# Designing a minibinder for RimM

The target is the bacterial ribosome maturation factor RimM.

Target sequence: MSVFNDYDELTWVATIVGAHGIKGAVRVKYFTDTPDYYLNVELFFLESERQLQSLKVLQIRPTKSGWIVLFEEIDSRTAAEKLKSCRLLLPDDQLRPLESSEVFVHQLIGCSVEDKNGRFLGEISDVLETGANNVYEVRNGKISFMIPDVPHVVLELDVDSRRMKIDPLPGLIEETAPESNVTL

Starting binder sequence: SEELFRRAKRIAIENGMPPEDAKKILWAMRVLMGYIDDEELLISMLYNLIKDFKAGGPLQPIKR

This is the structural model for those sequences.
């Protein structure tokens, strides 16, 4: 049983890339398009080897390529160096608020996909952004297929209930061999 | 349509996509080509797929 599953309201927002200075600060690479929103964060969860711990933020400041973060619990360079490659997570309610037309990719991953009769088809495993109609990869065990986000195919998408309903055209699901569709 | 897919493959290769990423992107393009007839729109989508291949992270929002 993974301890991480007990924290499914947490989102990976940054990765520690190394120590900074001698007092235990760390250099951090973030994955947000709005890094300044998070400069007042008071606490990160640190994930390492299936373990989570909370770290109190004493100082966070921007750099050209990331953040420099000093944690109360990490007070030496030696301790900071041990955190290299560890993930920093935030509770979902501390993420940047979304506009009504927006959804984070992580909210879509794992959504249940059903046909119009309620038959389970798989879960969303990837989102491919096209700038127009997006494409969802759906996986069920060893089988995968792709769903274009067009009105007559994606009938419903409810992020809160984590469900998508589709009406797959003939052959959509039977196209399960990506290598046969693409030769490089 | 086969000509458009061949063009899409050339674009992915010329933009240096790793083979596994290119296969996934081109699979998505083949699916989209079954539902969209506008070739200029499809090529625009391809370029966005290539661009976003490096951008992903759990904090990236998308429009529904």
């Amino acid at each position: 049983m993974s301890v991480f599953n007990d924290y499914d309201e947490l989102t990976w927002v940054a990765t520690i890339v190394g120590a900074h200075g001698i007092k235990g600060a760390v250099r951090v690479k973030y994955f947000t398009d709005t890094p300044d929103y998070y400069l007042n964060v008071e606490l990160f969860f640190l994930e390492s080897e299936r373990q989570l711990q909370s770290l109190k933020v004493l100082q966070i400041r921007p750099t050209k390529s990331g953040w420099i973060v000093l944690f109360e619990e990490i007070d030496s360079r030696t301790a900071a160096e041990k955190l290299k490659s560890c993930r920093l997570l935030l509770p979902d309610d501390q993420l940047r608020p979304l506009e009504s037309s927006e959804v984070f990719v992580h909210q879509l991953i794992g959504c249940s996909v059903e046909d119009k009769n309620g038959r389970f088809l798989g879960e969303i495993s990837d989102v491919l952004e096209t700038g127009a109609n997006n494409v969802y990869e759906v996986r069920n065990g060893k089988i995968s297929f792709m769903i274009p986000d067009v009105p007559h195919v994606v009938l419903e998408l409810d992020v809160d209930s984590r469900r998508m309903k589709i009406d797959p055209l003939p052959g959509l699901i039977e196209e399960t061999a990506p290598e046969s569709n693409v030769t490089l | 349509s086969e000509e458009l897919f061949r063009r899409a493959k050339r674009i992915a290769i010329e933009n240096g996509m790793p083979p596994e990423d290119a296969k996934k992107i081109l699979w998505a393009m083949r699916v989209l080509m079954g539902y969209i007839d506008d070739e200029e729109l499809l090529i625009s989508m391809l370029y966005n797929l290539i661009k976003d291949f490096k951008a992903g992270g759990p904090l990236q929002p998308i429009k529904r």

All structures and binding outcomes here are computed predictions, not measurements.

## Round 1: L49M

Problem: Where does the L49M variant stand relative to the starting design in binding RimM?

Solution: Level with it, by prediction. In binder helix 3, Leu49 rests against target Leu128 and Thr130, and methionine keeps both contacts. One flexible hydrophobic side chain apparently substitutes well for the branched one. The starting design remains the running best.

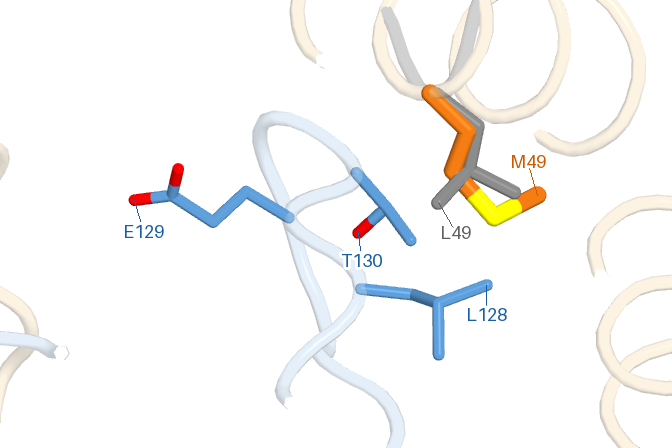
L49M beside target Leu128, Glu129 and Thr130, with the old binder laid onto the new pose (old side chain gray, new orange, target residues blue). Throughout, dashed lines are the polar contacts of just the one model drawn; the description keeps to bonds found in a majority of the models.

## Round 2: V31W and Q60H

Problem: With V31W and Q60H, would you call the result a stronger or weaker binder?

Solution: Weaker, as predicted, so neither is kept. In binder helix 2, Val31 touches target Met146 and Pro148; tryptophan keeps Met146 but trades Pro148 for Phe145 and Leu172. In the binder's loop, His60 retains the backbone hydrogen bond to target Val105 and adds a hydrogen bond to Glu129. Binder Ala28 loses target Val135, hinting that the bulky tryptophan shifts the helix, though either substitution could be responsible.

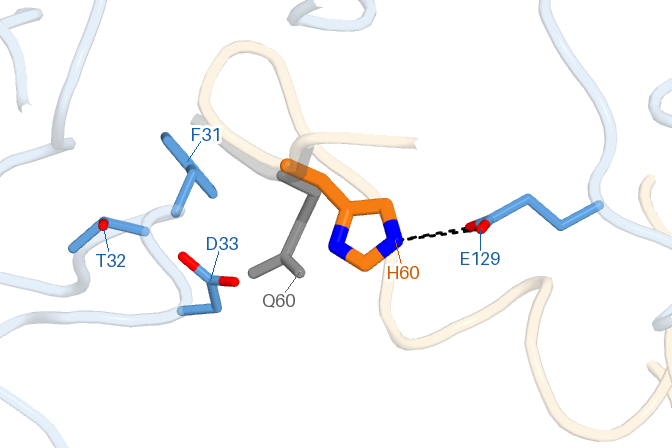
Q60H with target Phe31, Thr32, Asp33 and Glu129.

## Round 3: Y35D and L49F

Problem: What happens to affinity when Y35D and L49F are introduced?

Solution: Predicted affinity falls sharply, and both are discarded. The variant cannot be placed reliably, so its contacts are unknown. Binder Tyr35, in helix 2, lies against target Pro148, Val153 and Leu169, a nonpolar patch likely to suit a short, charged aspartate poorly. Binder Phe49 might also crowd target Leu128 and Thr130.

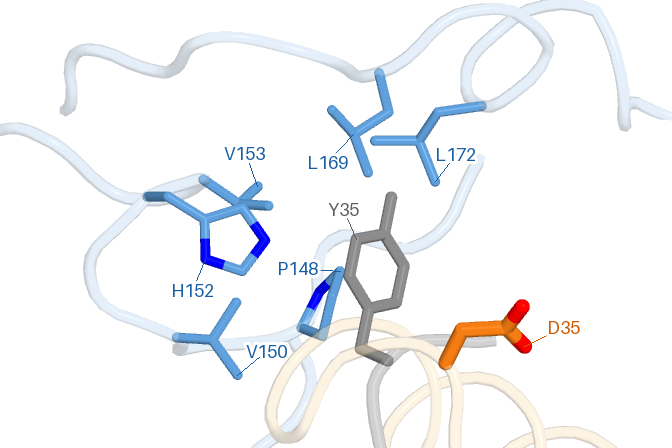
Y35D laid onto the earlier pose, near target Pro148, Val153 and Leu169.

## Round 4: L32K

Problem: Would the L32K variant be preferred over the running best for engaging RimM?

Solution: No, the running best is predicted to bind far better, and it stays. Leu32, in binder helix 2, meets target Val135, whereas the lysine variant has no dependable modelled placement. Burying a charge against that hydrophobic surface is the likely cost.

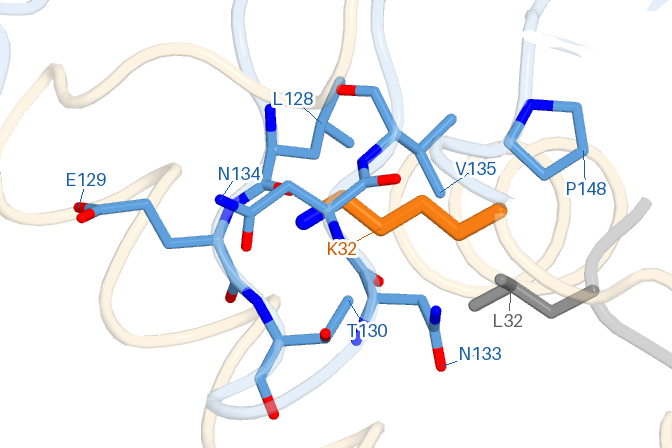
L32K laid onto the earlier pose, near target Leu128, Val135 and Pro148.

## Round 5: L59G

Problem: Where does L59G place the binder relative to the running best?

Solution: Ahead in predicted binding, so L59G is carried forward. The binder's loop residue Leu59 contacts target Val13, Phe31, Thr32 and Leu95. Glycine gives these up and forms a backbone hydrogen bond with target Trp12. Its flexibility may let the loop settle in a way that outweighs the lost packing.

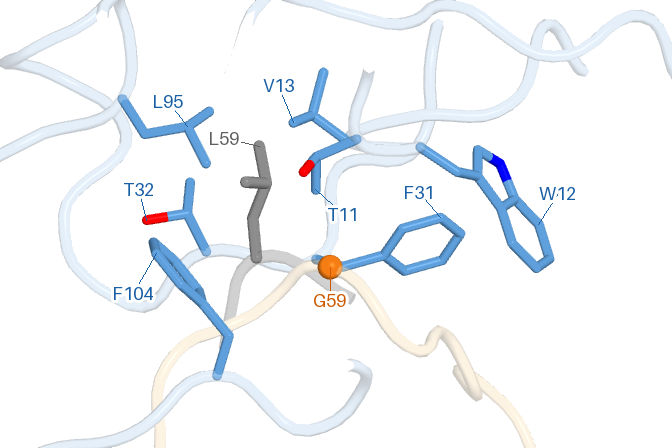
L59G among target Trp12, Val13, Phe31, Thr32 and Leu95.

## Round 6: F53Y and Q60R

Problem: Do F53Y and Q60R make a stronger or weaker binder?

Solution: Neither; predicted binding is comparable, and the running best stands. Phe53, in binder helix 3, only grazes target Leu128, and tyrosine finds no lasting contact. Binder Arg60 keeps the backbone bond to target Val105 and turns a hydrogen bond with Glu129 into a salt bridge. Packing lost at binder Lys24 and Ala28 may offset this.

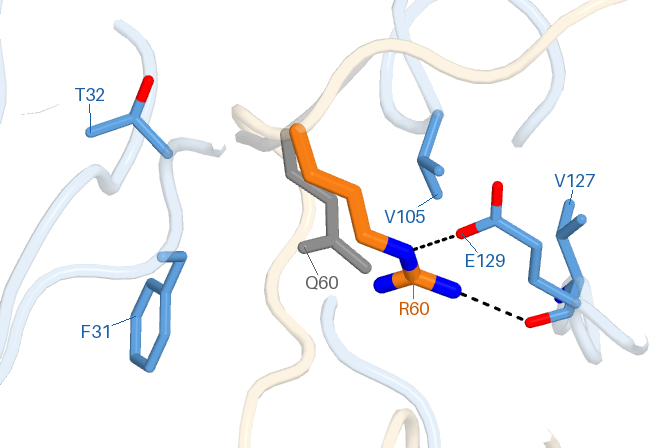
Q60R with target Val105, Val127 and Glu129.

## Round 7: G59A and P61Y

Problem: How does affinity respond to G59A and P61Y?

Solution: Computed affinity holds steady, and neither is adopted. Binder Ala59 loses the backbone bond to target Trp12. In the binder's strand, Tyr61 keeps proline's contacts with target Leu98 and Phe104, reaches Arg96 and Glu102, and hydrogen-bonds to Asp33. A loss and a gain may cancel, or both may matter little.

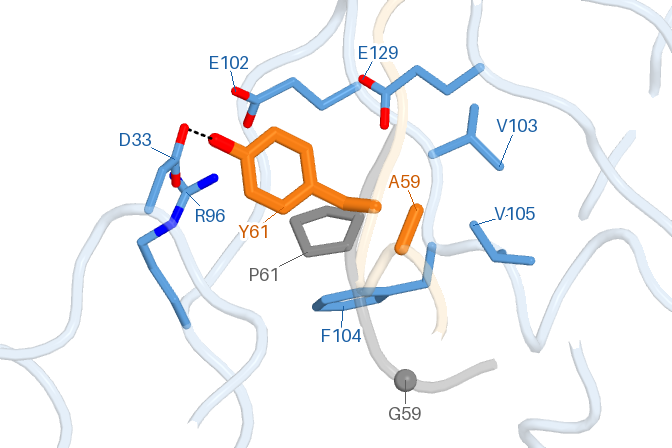
P61Y and G59A with target Asp33, Arg96, Glu102 and Phe104.

## Round 8: D52R

Problem: Would D52R be preferred over the running best?

Solution: No, neither is predicted to bind better, so Asp52 stays. This residue in binder helix 3 sits near the similarly charged target Glu129. Arginine removes the repulsion and still touches Glu129, but forms no salt bridge. The charge here seems to matter little.

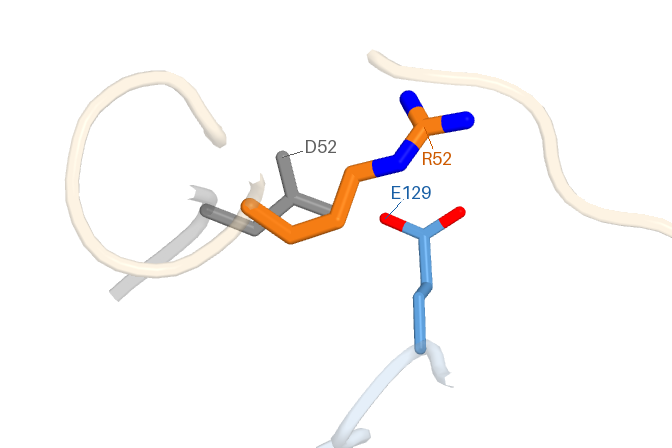
D52R beside target Glu129.

## Round 9: W27Y and L49H

Problem: Where does a variant with W27Y and L49H stand against the running best?

Solution: Far behind in predicted binding, and both are dropped. No trustworthy arrangement of the complex emerges. Trp27, in binder helix 2, covers target Ser144, Phe145, Met146 and Pro178, which a smaller ring may do less well. Binder His49 brings polarity to a site where leucine meets target Leu128 and Thr130. Either change could cause the decline.

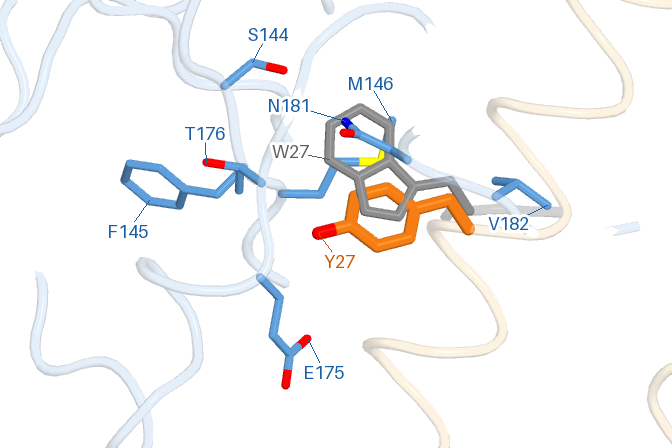
W27Y with target Ser144, Phe145 and Met146.

## Round 10: Q60N and P61R

Problem: If Q60N and P61R are made, is the binder stronger or weaker?

Solution: Stronger, by prediction, and both join the running best. Binder Asn60 keeps the backbone bond to target Val105, releases Glu129 and touches Thr11. Binder Arg61 retains contact with target Leu98 and Phe104, adding a salt bridge to Glu102 and hydrogen bonds to the backbone of Arg96 and Pro97. These plausibly outweigh Arg96's nearby positive charge, although the credit belongs to the pair.

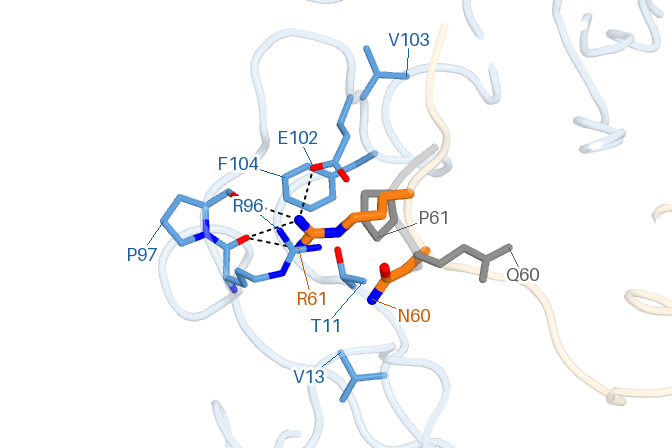
P61R and Q60N with target Thr11, Arg96, Pro97, Glu102 and Phe104.

## Round 11: K9N and R61F

Problem: What do K9N and R61F do to affinity?

Solution: Modelled affinity is about unchanged, so the running best stays. In binder helix 1, Asn9 loses lysine's contact with target Leu184. Binder Phe61 gives up arginine's polar bonds but lies against target Asp33, Arg96, Leu98, Glu102 and Phe104. Broad aromatic packing may compensate.

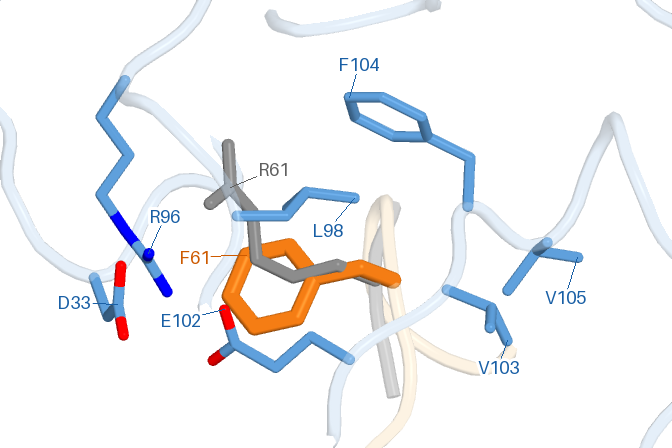
R61F with target Asp33, Arg96, Leu98, Glu102 and Phe104.

## Round 12: Y47R and G59K

Problem: Would a variant with Y47R and G59K be preferred for engaging RimM?

Solution: Yes, it is predicted to bind better and becomes the running best. Binder Gly59 now only brushes target Val105, whereas lysine forms a salt bridge with Glu129. Binder Asn60 and Lys63 also gain hydrogen bonds to target Trp12 and Glu129, respectively. Position 47, in binder helix 3, has no consistent target contact before or after. The contacts point to Lys59, but an indirect contribution from Arg47 remains possible.

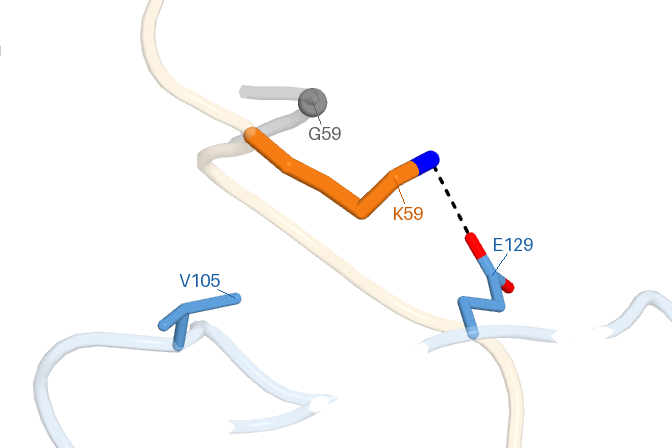
G59K with target Val105 and Glu129.

## Round 13: K59F

Problem: Where does K59F stand relative to the running best?

Solution: Behind in predicted binding, so binder Lys59 stays. Phenylalanine abandons the salt bridge to target Glu129 and settles among Phe4, Thr11, Trp12, Phe31 and His106. Neighboring binder residues change contacts too. The new packing apparently fails to repay the lost charge pair and the loop's rearrangement.

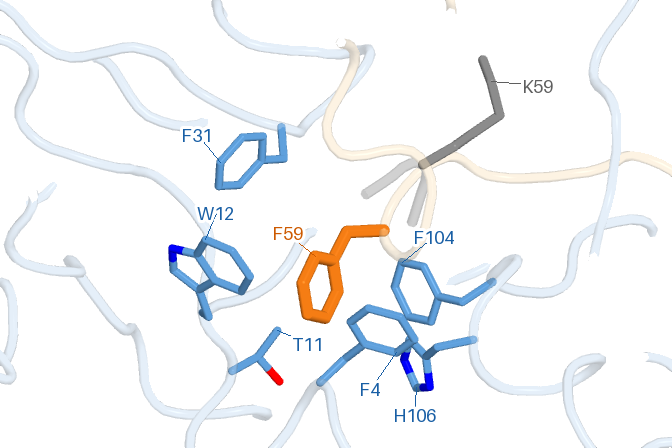
K59F near target Phe4, Trp12, Phe31 and His106, with the old binder laid onto the new pose.

## Round 14: W27R and N60R

Problem: Would you expect a stronger or weaker binder from W27R and N60R?

Solution: The prediction is weaker, and neither is kept. Binder Arg27 gains a salt bridge to target Glu137 but loses tryptophan's contact with Phe145. Binder Arg60 exchanges target Thr11 and Trp12 for bonds to Asp126 and Val127. Since arginine at 60 is tolerated in round 6, losing the tryptophan ring is the likelier cause, though the surrounding sequence differs.

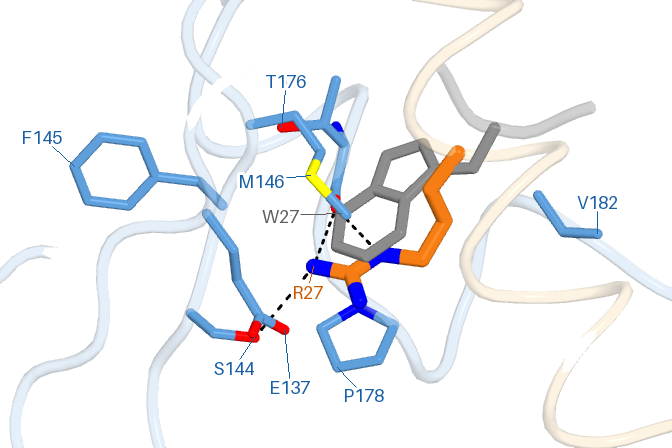
W27R with target Glu137, Ser144, Phe145 and Met146.

## Round 15: L49V

Problem: What happens to affinity with L49V?

Solution: Predicted affinity holds steady, and binder Leu49 is retained. The shorter valine still reaches target Leu128 and Thr130, suggesting that modest hydrophobic bulk is enough.

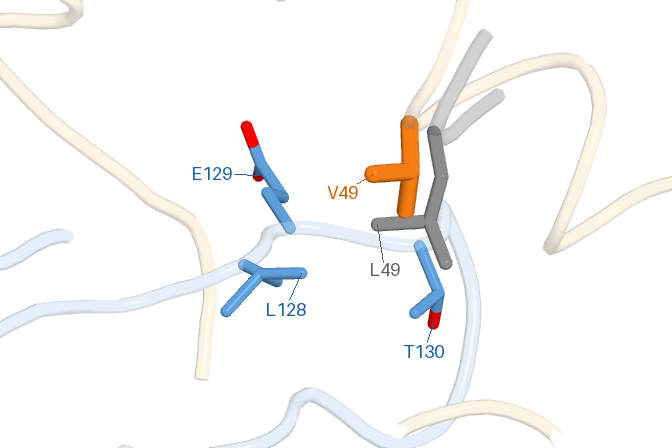
L49V beside target Leu128, Glu129 and Thr130.

## What RimM wants from a binder

The overall best design comes from round 12. It differs from the start by Y47R, L59K, Q60N and P61R, and is predicted to bind far better.

Final binder sequence: SEELFRRAKRIAIENGMPPEDAKKILWAMRVLMGYIDDEELLISMLRNLIKDFKAGGPKNRIKR

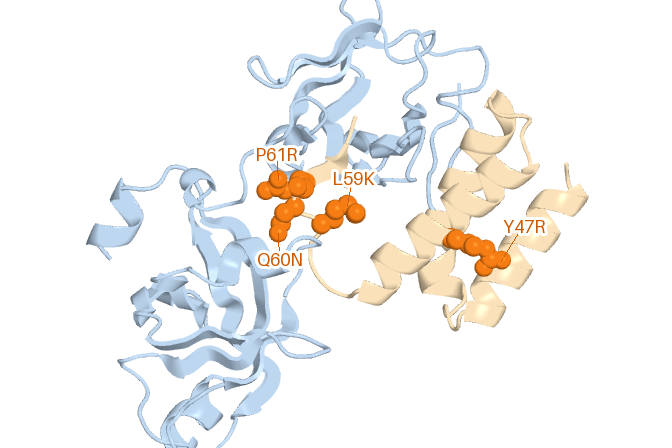
The whole final complex, with the target pale blue, the binder pale orange and side chains that differ from the start as orange spheres.

The predictions favor a hydrophobic face on binder helix 2: Trp27 against target Phe145 and Met146, Val31 against Pro148, Leu32 against Val135, and Tyr35 against Pro148, Val153 and Leu169. Avoid charge on this face, most clearly lysine at 32; the evidence at 27 and 35, and against extra bulk at 31, comes from paired substitutions. Binder position 49 accepts leucine, methionine or valine, while phenylalanine and histidine appear only in pairs that fare far worse.

Along the binder's loop and strand, the predictions favor keeping backbone hydrogen bonds from positions 60, 62 and 64 to target Val105, Val103 and Ser101. They favor lysine at binder position 59, facing target Glu129, and asparagine at 60 together with arginine at 61, where an aromatic ring also seems acceptable. Avoid large hydrophobic side chains at 59, even when they make more contacts.